A minibinder against the bacterial phosphocarrier protein HPr

Target, HPr: MLSQEITIVNRLGLHARAAAQLVRMANEYPCDINLDKDGQISNAKSVMEVLMLGATSGTSLKISANGEKEDEALKAIIELFEARFNELE

Starting binder, 64 residues: SPADEARERKFALLLRIFQDYLRDYQRENSSSAADLDDIRFLKSNVRELEDGQARHRAEVAARQ

The two are predicted to dock like this:
Amino acid sequence: MLSQEITIVNRLGLHARAAAQLVRMANEYPCDINLDKDGQISNAKSVMEVLMLGATSGTSLKISANGEKEDEALKAIIELFEARFNELE
Amino acid sequence: SPADEARERKFALLLRIFQDYLRDYQRENSSSAADLDDIRFLKSNVRELEDGQARHRAEVAARQ
Repeated sequence: MLSQEITIVNRLGLHARAAAQLVRMANEYPCDINLDKDGQISNAKSVMEVLMLGATSGTSLKISANGEKEDEALKAIIELFEARFNELE
Repeated sequence: SPADEARERKFALLLRIFQDYLRDYQRENSSSAADLDDIRFLKSNVRELEDGQARHRAEVAARQ
């Protein structure tokens, strides 16, 4: 299992479009992928669980990947967050 | 209960937002196989939210 903490930097946070992109990316990998917001754990492959986090800009999350291709999965997801979900802000 | 009502409102809001997102996406992105796969994925997201709302409503009813 690999994990890394990241801060949400896009202005709208994990809203509908960003959540869909994250869930799409996570479902490309066979490993388990989870988001931890202050002890609230969400499956990154479930749009319902991701949206229910209510993670806004400036929120810190711990992202974990456990299983086959966990390295690639974690890297791809971190890059998506750092790219602001391809939003201008 | 107030908590049950808040959760119901949350489901309703998320469904409306996602359905609007899907509708707008389909209007602009419907011509390639990759676009159709994206639309299928977004439709599955809407179904997941609908199922979650249905489960929530059933849980509330069981407590009545």

The site on HPr comprised a helical stretch bearing A16, R17, A20, V23 and R24, and a hydrophobic helical patch of V47, M48, L51 and M52 next to the loop residue S46. The binder met it with K10, F11, L14, F18 and Y21 from helix 1, and D38, F41, N45, E48 and L49 from helix 2.

All structures and binding outcomes here were estimated by computation, and none was measured. Each design was made from the best binder so far, called the template, and every swap refers to a binder residue.

1. D38→S/E48→F replaced two acids. D38 had formed a salt bridge with target R24, while E48 had lain against target S46, V47 and M48, hydrogen bonding to S46 and to the backbone of V47 and M48. Predicted affinity decreased sharply, and no reliable pose emerged. Lost polar contacts were a likely cause, though this design could not separate the swaps.

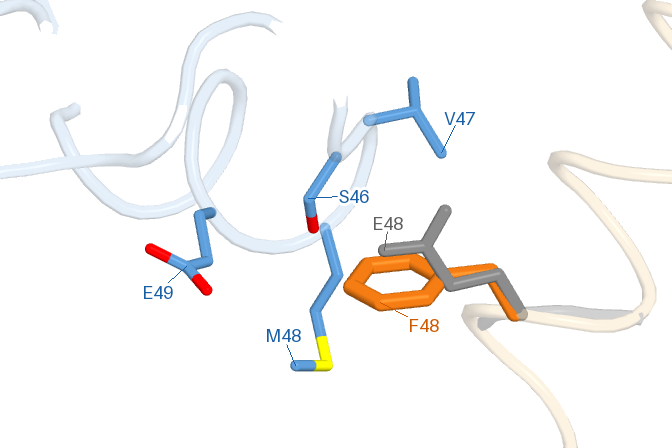
E48→F laid onto the template's pose near target S46, V47 and M48, with the old side chain gray, the new one orange and the target's residues blue. The close-ups each come from a single predicted structure, whose polar contacts are dashed; a bond that most other predictions lack is treated as absent in the text.

2. L14→V shortened a helix 1 side chain that had rested on target L51 and M52. The design scored below the template. Valine kept L51 but lost M52, suggesting that leucine's reach mattered.

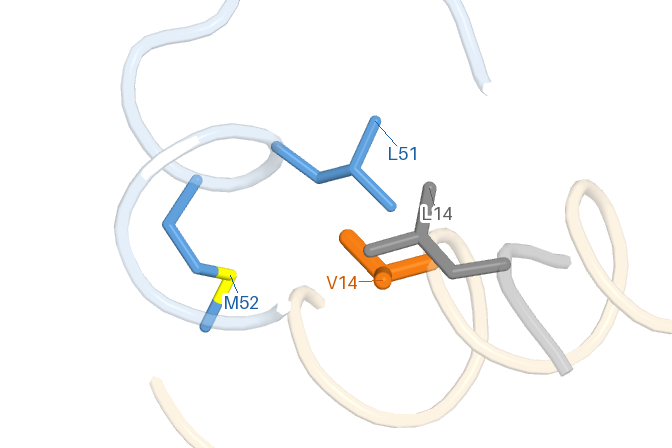
L14→V beside target L51 and M52.

3. Y21→E put an acid in place of the ring lying against target R17. Predicted binding was reduced, and the binder's placement became uncertain. A possible charge pair apparently could not replace aromatic packing against the arginine.

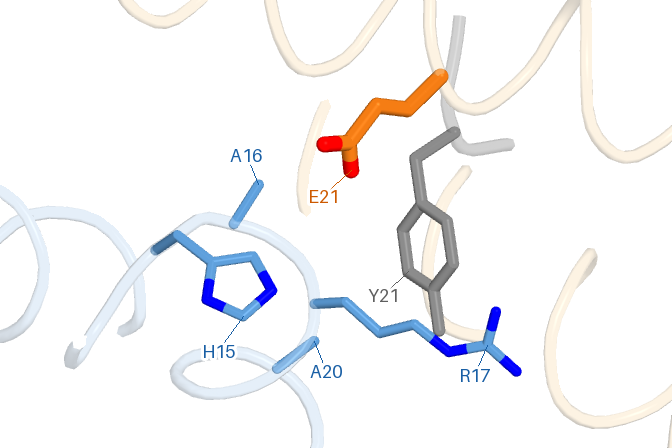
Y21→E with target H15, A16, R17 and A20.

4. D38→N exchanged the salt-bridge partner of target R24 for a neutral amide. The modelled interface improved greatly, and this design became the template. N38 only grazed R24, so the contacts did not explain the gain.

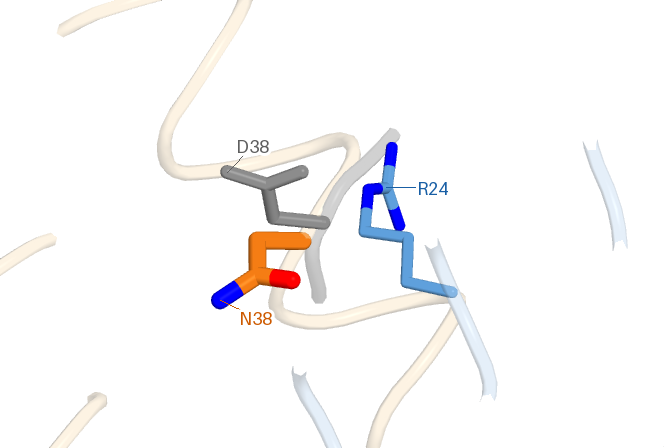
D38→N beside target R24.

5. E48→Y replaced the glutamate that hydrogen bonded to target S46 and the backbone of V47 and M48. The swap was computed to be highly unfavorable, with no dependable pose. A carboxylate suits the exposed backbone NH groups at the start of a helix, and a bulky ring probably could not take over that role.

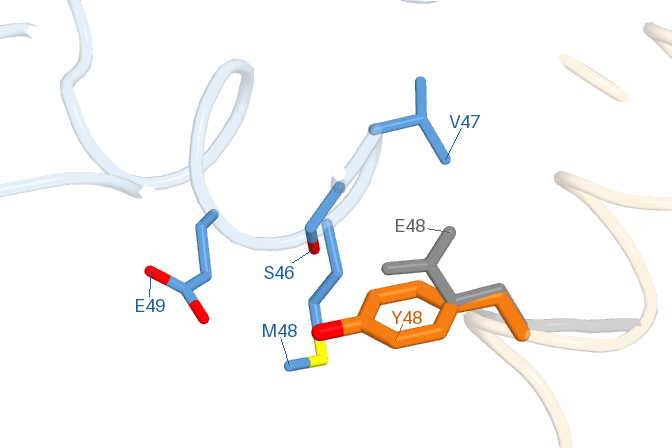
E48→Y laid onto the template's pose near target S46, V47 and M48.

6. K10→D reversed the charge of a residue that had leaned on target M52. Predicted affinity decreased steeply. The binder shifted: D10 met target A16, L13 met R17, F11 lost M52, and L14 moved from L51 and M52 to A16 and V47. The short acid probably could not supply lysine's long nonpolar stem.

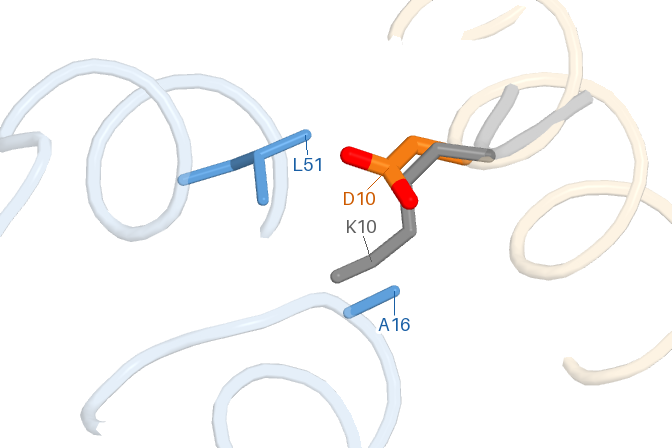
K10→D near target A16 and L51, with the old binder laid onto the new pose.

7. L14→R introduced a charge where leucine had contacted target L51 and M52. This design scored far below the template and could not be placed with confidence. Burying arginine against that hydrophobic patch was presumably costly.

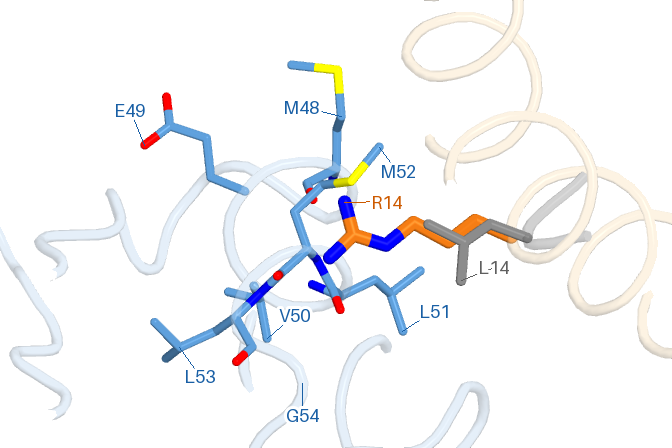
L14→R laid onto the template's pose near target M48, L51, M52 and G54.

8. F41→E removed the helix 2 ring covering target A20, V23 and R24. The modelled interface deteriorated badly, leaving no trustworthy pose. Glutamate likely made a poor cover for the nonpolar A20 and V23, even with R24 nearby.

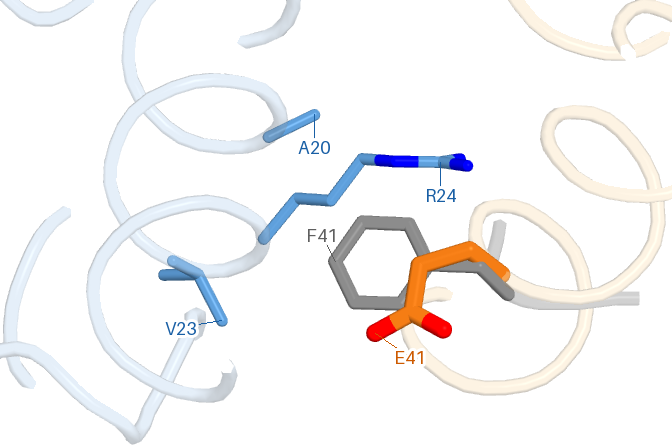
F41→E with target A20, V23 and R24.

9. F41→W enlarged the same ring over target A20, V23 and R24. Predicted binding was greatly reduced, and the pose was again unresolved. Aromatic character alone seemed insufficient, perhaps because the indole was too wide.

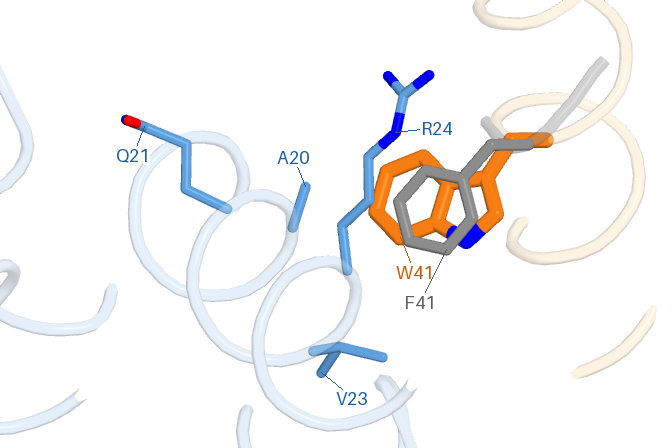
F41→W with target A20, Q21, V23 and R24.

10. N45→M placed a longer, nonpolar side chain where asparagine had touched target V47. It was computed to be strongly unfavorable. M45 reached target A20 and V23 as well as V47, while binder F41 gave up A20 and V23 and met N27. Methionine appeared to crowd the ring out of its place.

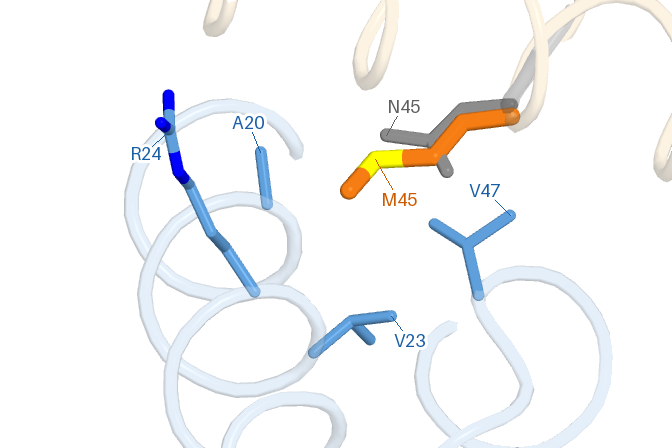
N45→M with target A20, V23, R24 and V47.

11. L14→V, now on the N38 template, again trimmed the residue spanning target L51 and M52. Predicted affinity decreased. Valine retained only L51, and a new contact between binder R7 and target M52 evidently did not compensate.

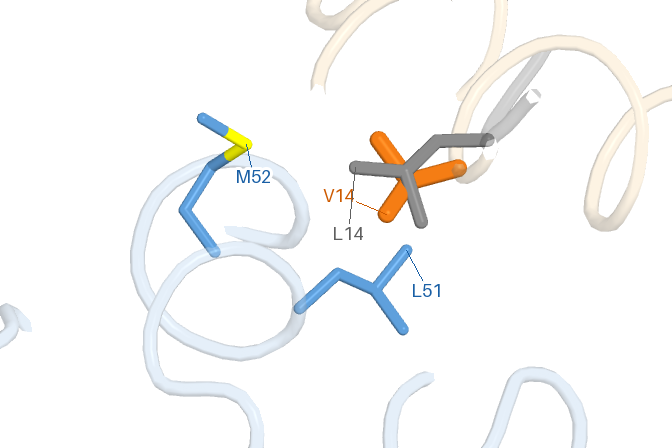
L14→V next to target L51 and M52.

12. R55→K altered a helix 2 residue that had just brushed target M48. Predicted binding was essentially unchanged, and the template was kept. Lysine made no persistent contact, consistent with a peripheral position.

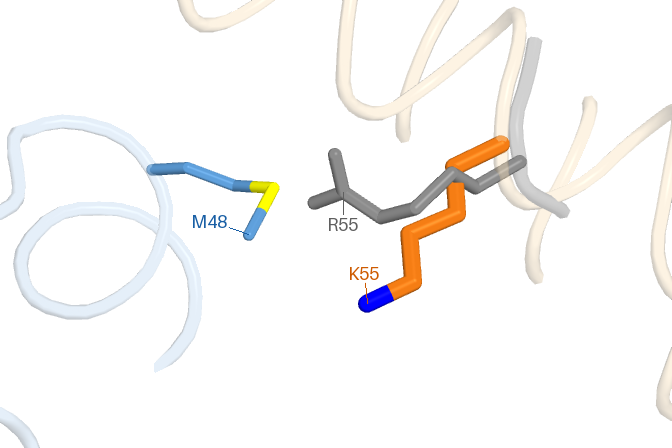
R55→K near target M48.

13. F18→M/F41→Y changed both helices. F18 had contacted target A16, V47 and L51, and F41 had covered A20, V23 and R24. The design scored above the template and replaced it. M18 kept A16 and L51, while Y41 lay against A20 and R24 and hydrogen bonded to their backbone; binder L49 lost target L51. The new hydrogen bonds may have outweighed the lost packing, but neither swap was tested alone.

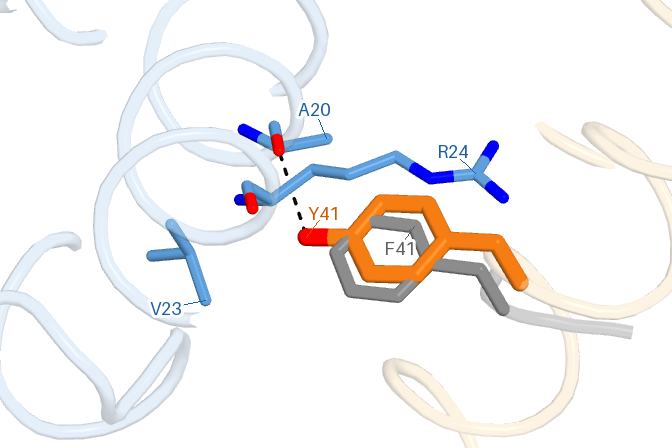
F41→Y with target A20, V23 and R24.

14. K10→Y substituted a ring for the lysine alongside target M52. The modelled interface deteriorated. Tyrosine kept M52 and added a hydrogen bond to the backbone of target L51, so the contacts offered no clear reason.

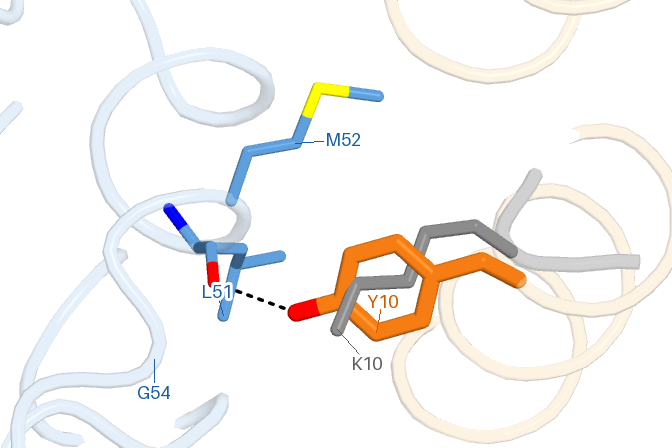
K10→Y with target L51, M52 and G54.

15. G52→L added a side chain where helix 2 had only skimmed target M48. Predicted affinity decreased markedly, and no credible pose was found. Glycine probably left room for the close approach of M48.

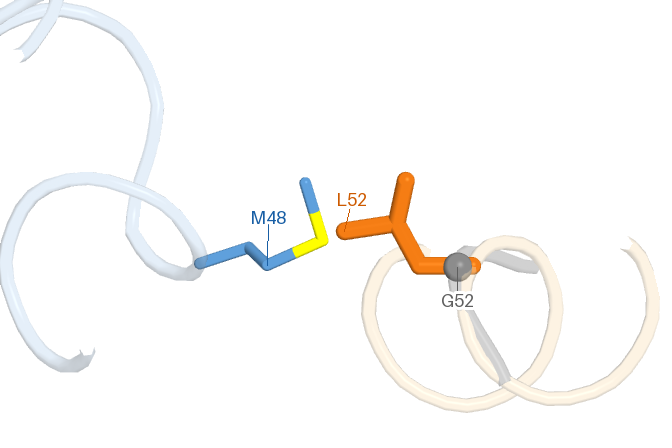
G52→L laid onto the template's pose near target M48.

16. I17→D put an acid at a helix 1 position in marginal contact with target A16. Predicted affinity increased, and the swap entered the template. D17 remained at the fringe of A16, while binder L49 regained target L51. Attraction to the nearby target R17 may have helped, although no salt bridge appeared.

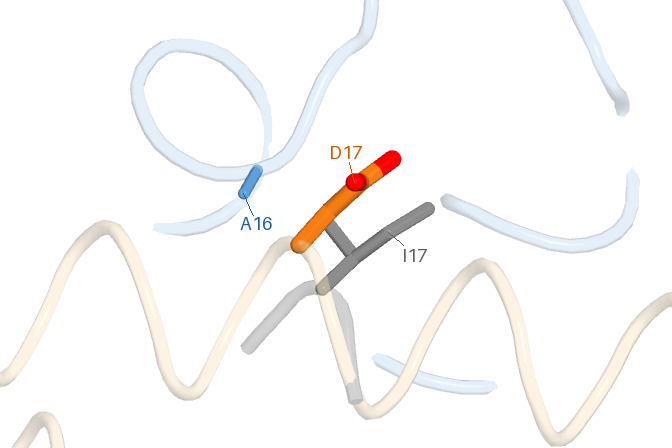
I17→D beside target A16.

17. F11→Y/N45→F altered the ring on target M48 and M52 and the amide on target V47. The pair was computed to be unfavorable. Y11 kept only M48. F45 spread across target A20, V23 and V47, while binder Y41 lost its backbone hydrogen bonds and its packing on A20. This resembled the crowding inferred in design 10, although either swap could have contributed.

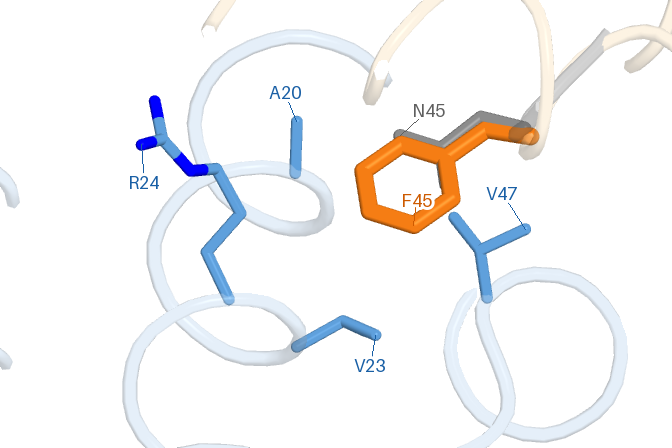
N45→F with target A20, V23, R24 and V47.

18. F11→L reduced the side chain that bridged target M48 and M52. The design scored about level with the template, which was retained. Leucine touched only M48, but binder K10 gained a hydrogen bond to the backbone of target M52, possibly offsetting the loss.

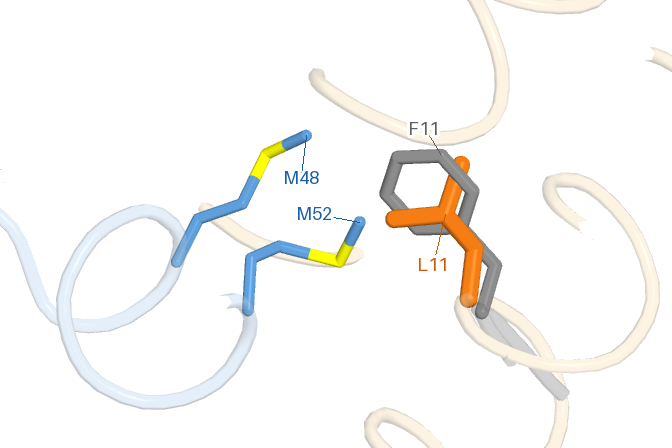
F11→L with target M48 and M52.

The best binder overall was design 16, carrying I17→D/F18→M/D38→N/F41→Y. It scored far above the start, with a confidently predicted interface. In its final model, target R24 formed a hydrogen bond with binder N38 and a salt bridge with binder D37, while M18 packed only against target A16.

Final binder: SPADEARERKFALLLRDMQDYLRDYQRENSSSAADLDNIRYLKSNVRELEDGQARHRAEVAARQ

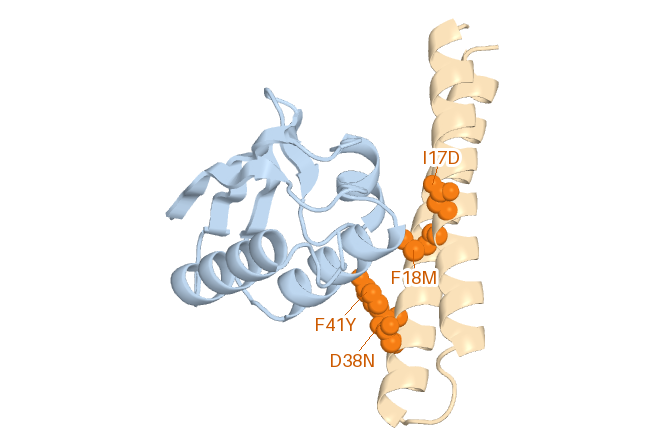
The whole final complex, with HPr pale blue, the binder pale orange and the side chains that differ from the start as orange spheres.

Against HPr, the predictions favored nonpolar cover for target M48, L51 and M52, supplied by binder L14, L49 and either phenylalanine or leucine at 11, with lysine at 10 alongside. They favored glutamate at 48 to hydrogen bond with target S46 and the adjoining backbone, and glycine at 52. Along the target stretch from A16 to R24, the preferred binder residues were aspartate at 17, tyrosine at 21, neutral asparagine at 38, and tyrosine at 41 together with methionine at 18.

The predictions disfavored shortening or charging binder position 14, placing an acid at 10, 21 or 41, and placing a ring at 10 or 48. They also disfavored extra bulk in the form of tryptophan at 41, leucine at 52 or a large hydrophobe at 45, where added contacts came at the expense of the neighboring ring at 41.